# Side-chain requirements of a minibinder against an Arm DNA-binding domain

The target is an Arm DNA-binding domain-containing protein from Flavobacteriaceae, and the sequence used here may represent a single domain of it.

Target sequence: MRTYLTLLLDTRRAKKDGSFPIIFRLTHLRKTTSISTGYSILEKYWDYRKCSIRKTYSKVASIATLNTLLLKEEAKANDIINKLHDKGQLNFMSITQIKNRITRKSNYDSFYKYGESLAED

The starting design is a helical minibinder of 94 residues: GKISKEKAEELIEIFRKLAKNPEKLTPSELQILGQDEFFEEVDDDELHDEFMEYYDAFMKEAAKLDDDEVSNKEFAREMLEYMIKFVKKKAKEQ

In silico complex, binder last:
């Protein structure tokens, strides 16, 4: 069985400014969940075929940078999934556990950053 | 095969009605429909994996086109027709 990660524009959930969230759709054992990229864009700038921000939208450097960031995040998530698969762990995990591994910022890092802030104050 | 003929006919009719009015759903919404809602009812892990592979092949071919060659509405129609072909194929494997 496979675990799938796809990038899409979530046109079901418009924001107040008319933009839509860019999300990863994680599929595992016939269940699906969404993982936020933290970015949103107007539908007119989304390329549904390439699953990216349209390359023909003006020569704005921020758009090219955002596509690069999306690709890097996708590669990181796929690397996590591939490592879990290689360890033989993937088929014993729920979709929530996989999502948590992909989205988890180390609680250890957050704890130490909190402690450092207190020491500086 | 893996989809009963009765269920296949129901799904094909739903997809055909959507294809007549592609403006109702974006390609992203159709992707979610195919990935989530259709296969929750089928309850077959292998069939779902086969659909995901079939869908991935479709998307790889679609990505070769420039974004100005096919409208979003026409792309949505193409996605629905591709899903119909998958369902027909799996119903014939019975």
């Amino acid at each position: 069985m496979r675990t799938y990660l796809t990038l899409l524009l979530d046109t079901r959930r418009a924001k107040k400014d008319g933009s839509f969230p860019i999300i990863f759709r994680l599929t595992h054992l016939r269940k699906t969940t969404s993982i936020s990229t933290g970015y949103s864009i107007l539908e007119k700038y989304w390329d549904y075929r390439k699953c990216s921000i349209r390359k023909t939208y003006s020569k704005v450097a921020s758009i090219a940078t955002l596509n690069t960031l999306l690709l890097k995040e996708e590669a990181k998530a796929n690397d996590i999934i591939n490592k879990l698969h290689d360890k033989g762990q993937l088929n014993f995990m729920s979709i929530t556990q996989i999502k948590n591994r992909i989205t988890r910022k180390s609680n250890y890092d957050s704890f130490y950053k909190y402690g450092e802030s207190l020491a500086e104050d | 095969g893996k989809i009963s003929k009765e269920k296949a006919e129901e799904l094909i009719e739903i997809f055909r009605k959507l294809a007549k009015n592609p403006e109702k759903l974006t390609p992203s919404e159709l992707q979610i429909l195919g990935q989530d809602e259709f296969f929750e009812e089928v309850d077959d892990d292998e069939l779902h994996d086969e659909f995901m592979e079939y869908y991935d092949a479709f998307m790889k071919e679609a990505a070769k086109l420039d974004d100005d060659e096919v409208s979003n509405k026409e792309f949505a129609r193409e996605m629905l027709e591709y899903m119909i072909k998958f369902v027909k194929k799996k119903a014939k494997e019975q």

The site on the target is rich in basic residues. Its strands present Y4, L8, R25, T27 and T32, and its loops add R2, T11, R12, R30 and a stretch containing Y48, R49 and K50. None of these binders has been made or assayed; all structures and binding effects are computed. Each trial mutates the running best, initially the starting design.

## The Y48 loop and the strand surface

Trial 1 combines P27L, Q35T and F75Q, and this form is predicted to grip the target far less tightly. Binder P27 and F75 originally both rest against target Y48, with F75 also meeting R49, while binder Q35 only grazes target R25. The variant has no reliable pose, so loss of nonpolar packing around Y48 is only a plausible cause.

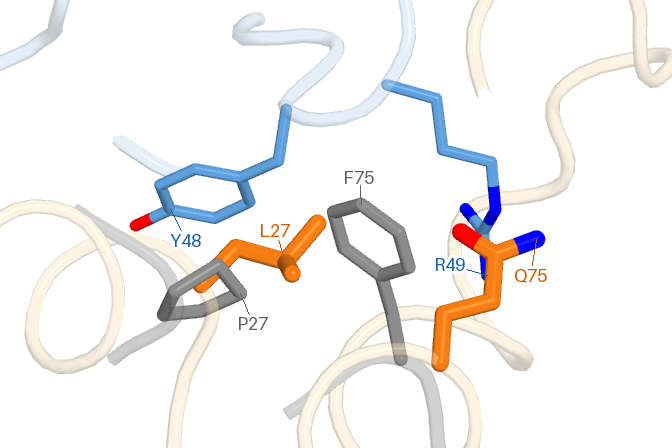
F75Q and P27L overlaid on the earlier pose near target Y48 and R49, with old side chains gray, new ones orange and target residues blue. Dashes in these pictures mark polar contacts in a single prediction; some don't hold up in repeat predictions, and the text doesn't count them.

In trial 2, the E53D and A63K variant is expected to bind worse. Binder D53 gains a salt bridge to target R2, but K63, although it touches target K50 and C51, loses alanine's backbone hydrogen bond to K50. Packing contacts with target L8, Y48 and R49 also disappear, suggesting a shift that outweighs the gains.

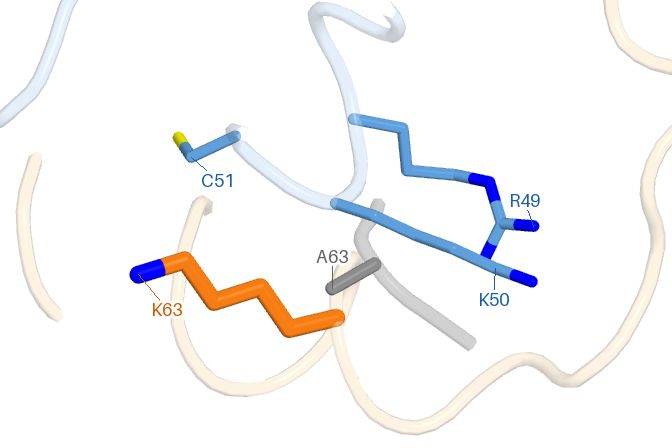
A63K beside target R49, K50 and C51.

Trial 3 introduces D36W and N72M, which greatly weaken predicted binding. Binder D36 normally forms a salt bridge with target R25 and a hydrogen bond with T32, and binder N72 lies against target Y48. The variant cannot be placed with confidence, perhaps because a bulky indole cannot substitute for the carboxylate.

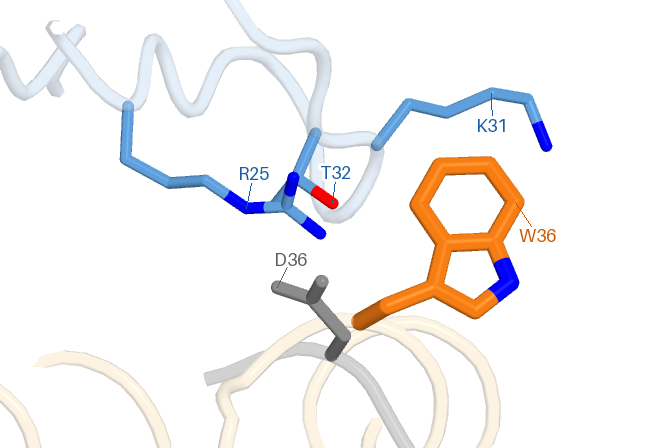
D36W overlaid on the earlier pose near target R25, K31 and T32.

The E29I, E53R and F75L form in trial 4 holds the target far less tightly in the prediction, with no dependable binding mode. Isoleucine cannot make the side-chain hydrogen bond from binder E29 to target T11, and leucine offers target Y48 and R49 no aromatic face. Binder R53 also brings positive charge toward a basic site. Any of these could contribute.

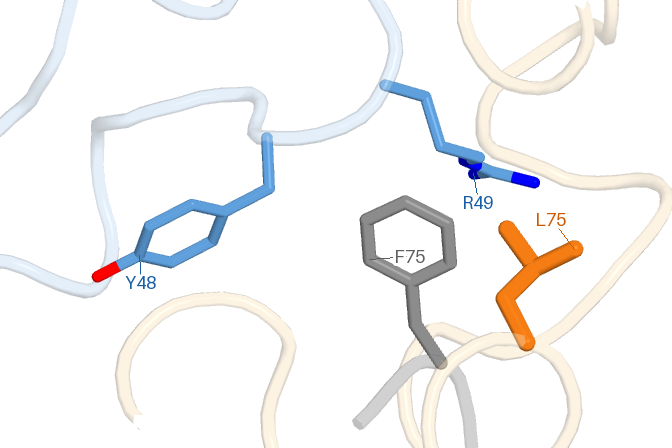
F75L beside target Y48 and R49.

## The T11 loop and the target's N-terminus

In trial 5, the P27A, E29D and D49E variant is predicted to bind worse. Binder A27 still meets target Y48, and D29 still bonds to target T11. Binder E49 pairs with target R2 but gives up aspartate's contacts with M1 and Y4, so the new salt bridge may be a poor exchange.

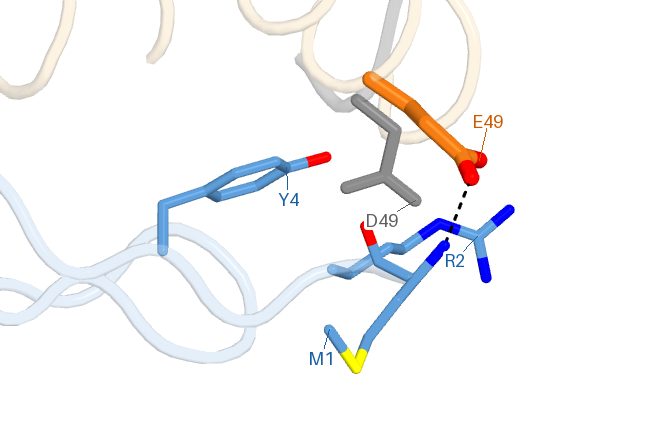
D49E beside target M1, R2 and Y4.

Trial 6 pairs E29Y with D36L, and computed binding falls sharply. Binder Y29 merely brushes target R12, and L36 scarcely reaches target T32. The bonds these positions made to target T11, R25 and T32 are gone, consistent with a polar, positive patch that prefers carboxylates to hydrophobic groups.

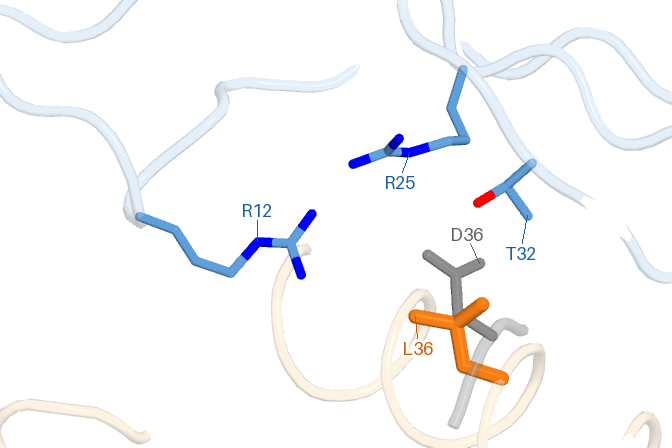
D36L beside target R12, R25 and T32.

Trial 7 makes I32M, Y55N and D66E, a form predicted to grip more tightly. Binder M32 lies against target L8, R12 and R25, as isoleucine does, and position 55 makes no persistent contact before or after. Binder E66 forms a salt bridge with target K55, whereas the shorter aspartate only skims K50. The extra reach may help, although no mutation is isolated. All three are carried forward in the running best.

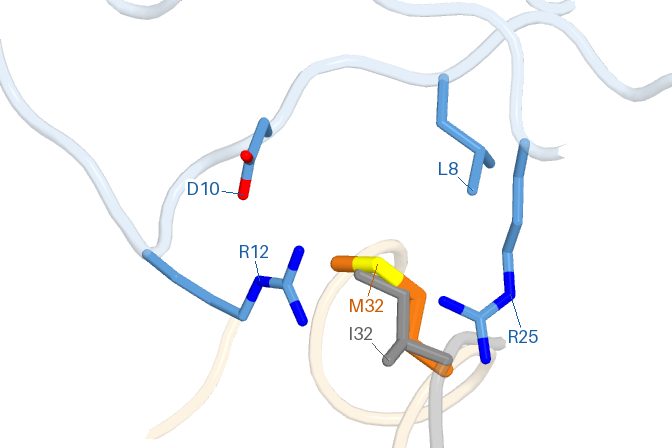
I32M among target L8, D10, R12 and R25.

## The basic loops around the strands

In trial 8, the A62Q, V70K and F75E variant is expected to bind far worse, and its placement is uncertain. Binder A62 and V70 have only marginal contact with target R49 beforehand. Lysine could repel that arginine, while glutamate removes the ring that covers target Y48 and R49.

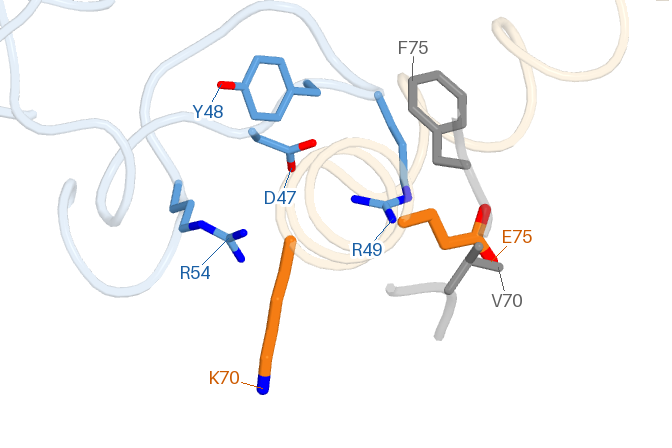
F75E and V70K overlaid on the earlier pose near target D47, Y48, R49 and R54.

Trial 9 applies E29Q, D49E and M59V, which severely weaken modelled binding. No trustworthy pose emerges, but glutamine removes a negative charge beside target R12, and lengthening binder D49 may again disturb contacts with target M1 and Y4. Binder M59 has little contact to lose.

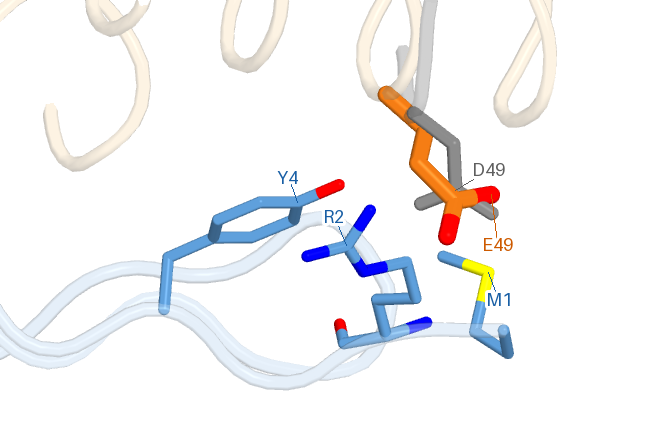
D49E overlaid on the earlier pose near target M1, R2 and Y4.

The E29D, D43E and M52L form in trial 10 has a far looser predicted grip. Binder D29 bonds to target T11 and R12, and L52 keeps the contact with target Y4. However, binder E43 loses the salt bridge to target R30, and binder M32 parts from target R12. Even conservative substitutions may therefore upset the spacing of this interface.

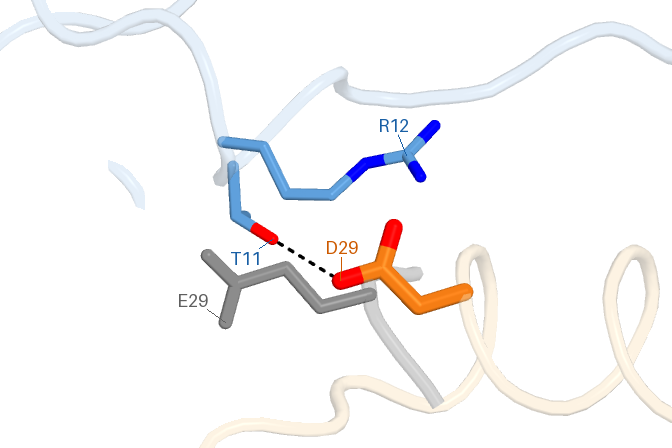
E29D beside target T11 and R12.

In trial 11, the L65A, E66T and F75S variant is predicted to bind far worse, without a credible pose. The smaller side chains probably withdraw the packing of binder L65 and F75 around target R49 and Y48, and threonine cannot keep the salt bridge to target K55.

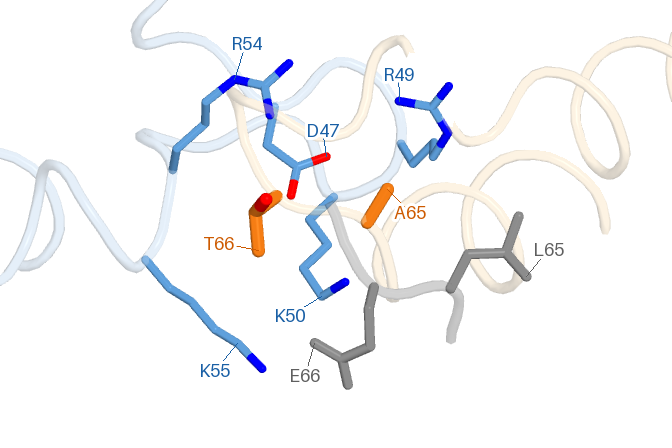
E66T and L65A overlaid on the earlier pose near target R49, K50 and K55.

Trial 12 introduces Q35E, V70E and S71Y, which greatly reduce computed binding and leave the pose unresolved. The three original binder residues touch the target lightly at most, so the contacts do not explain this result.

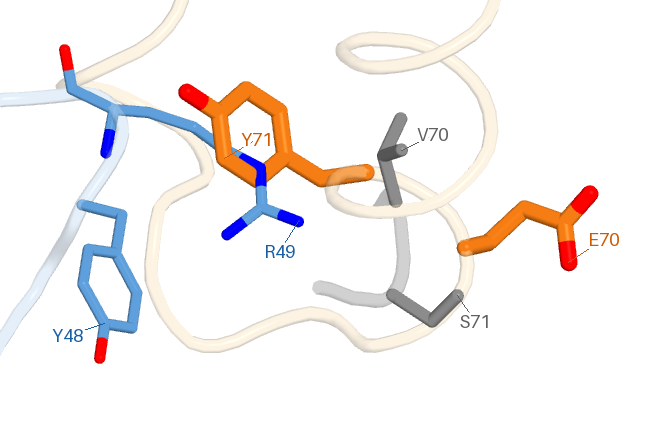
S71Y and V70E overlaid on the earlier pose near target Y48 and R49.

Trial 13 combines L25K and D67E, and this form is predicted to hold the target more tightly. Binder position 25 makes no lasting contact with either residue. Binder E67, like aspartate, pairs with target R54 while lying near the like-charged D47. Elsewhere, binder D45 gains packing and a salt bridge with target R2, so the benefit may be indirect. Both mutations join the running best.

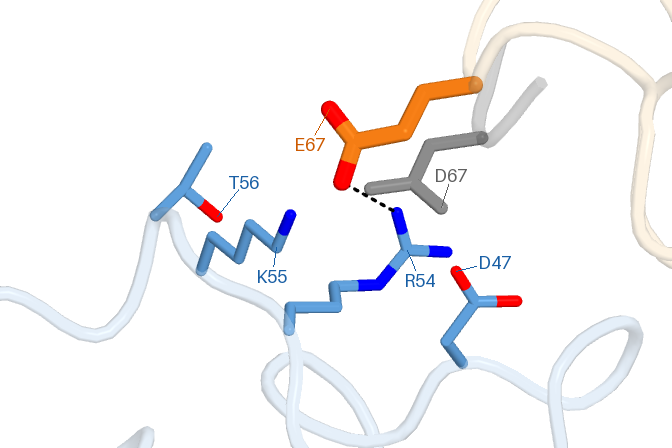
D67E beside target D47, R54, K55 and T56.

## The Y4 strand and the T11 loop

In trial 14, the E29M, F39Y and V70P variant is expected to bind worse. Binder M29 still touches target R12 but loses the hydrogen bond to T11. Binder Y39 retains target T27 while losing Y4 and the backbone hydrogen bond to R30. These losses seem likelier causes than binder P70, which preserves the backbone bond to target R49.

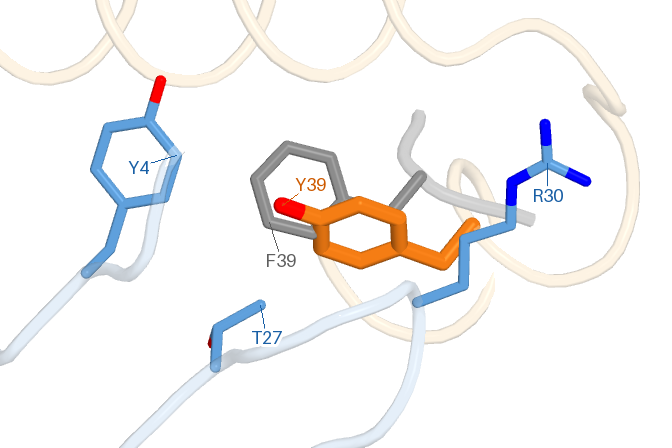
F39Y beside target Y4, T27 and R30.

Trial 15 makes D49F, M52Y and F75Y, which together leave predicted binding about the same. Binder F49 trades hydrogen bonds with target M1 and Y4 for packing against R2 and Y4, and both new tyrosines keep their predecessors' partners. Binder Q35 gains hydrogen bonds to target Y4, R25 and T27, while binder D45 loses target R2. Gains and losses appear to cancel, and the running best is unchanged.

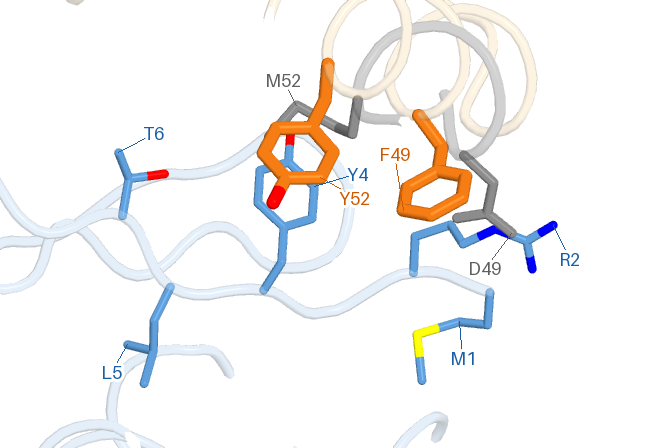
D49F and M52Y beside target M1, R2 and Y4.

The E29D and M52K form in trial 16 is predicted to grip far less tightly and cannot be positioned reliably. Aspartate shortens the reach toward target T11 and R12, although it keeps the T11 bond in earlier trials. Lysine puts a positive charge where methionine rests on target Y4, which may be costly on this basic surface.

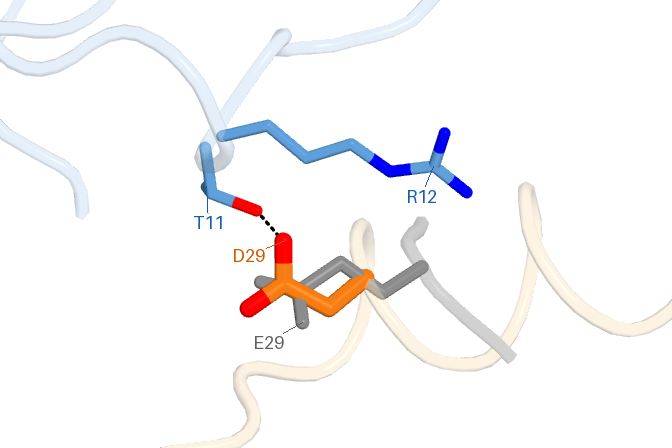
E29D beside target T11 and R12.

## The interface as a whole

The overall best design comes from trial 13 and carries L25K, I32M, Y55N, D66E and D67E. It is predicted to bind far better than the starting design, with a confidently modelled interface.

Final sequence: GKISKEKAEELIEIFRKLAKNPEKKTPSELQMLGQDEFFEEVDDDELHDEFMEYNDAFMKEAAKLEEDEVSNKEFAREMLEYMIKFVKKKAKEQ

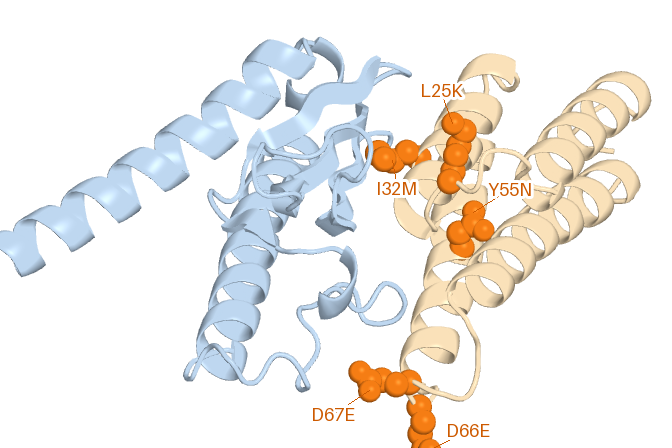
The final complex, with the target pale blue, the binder pale orange and side chains that differ from the start as orange spheres.

The predictions favor a binder that surrounds target Y48 with T26, P27, S28, N72 and an aromatic ring at position 75. Tyrosine appears tolerated at 75, whereas every variant without a ring there fares far worse. Against the target's strands, they favor uncharged packing residues such as binder M32, F39 and M52. Backbone hydrogen bonds involving binder A63, L65, V70 and S71 secure target R49 and K50.

They also favor carboxylates of suitable length: binder E29 at target T11 and R12, D36 at R25, D43 at R30, D45 at R2 and E67 at R54. Binder D49 hydrogen-bonds to target M1 and Y4, though aromatic packing may substitute. The changes to avoid are replacing E29, making position 36 hydrophobic and removing the ring at 75, and possibly lengthening D43 or D49 to glutamate or charging position 52 or 70. Because every trial combines mutations, each of these preferences remains an inference.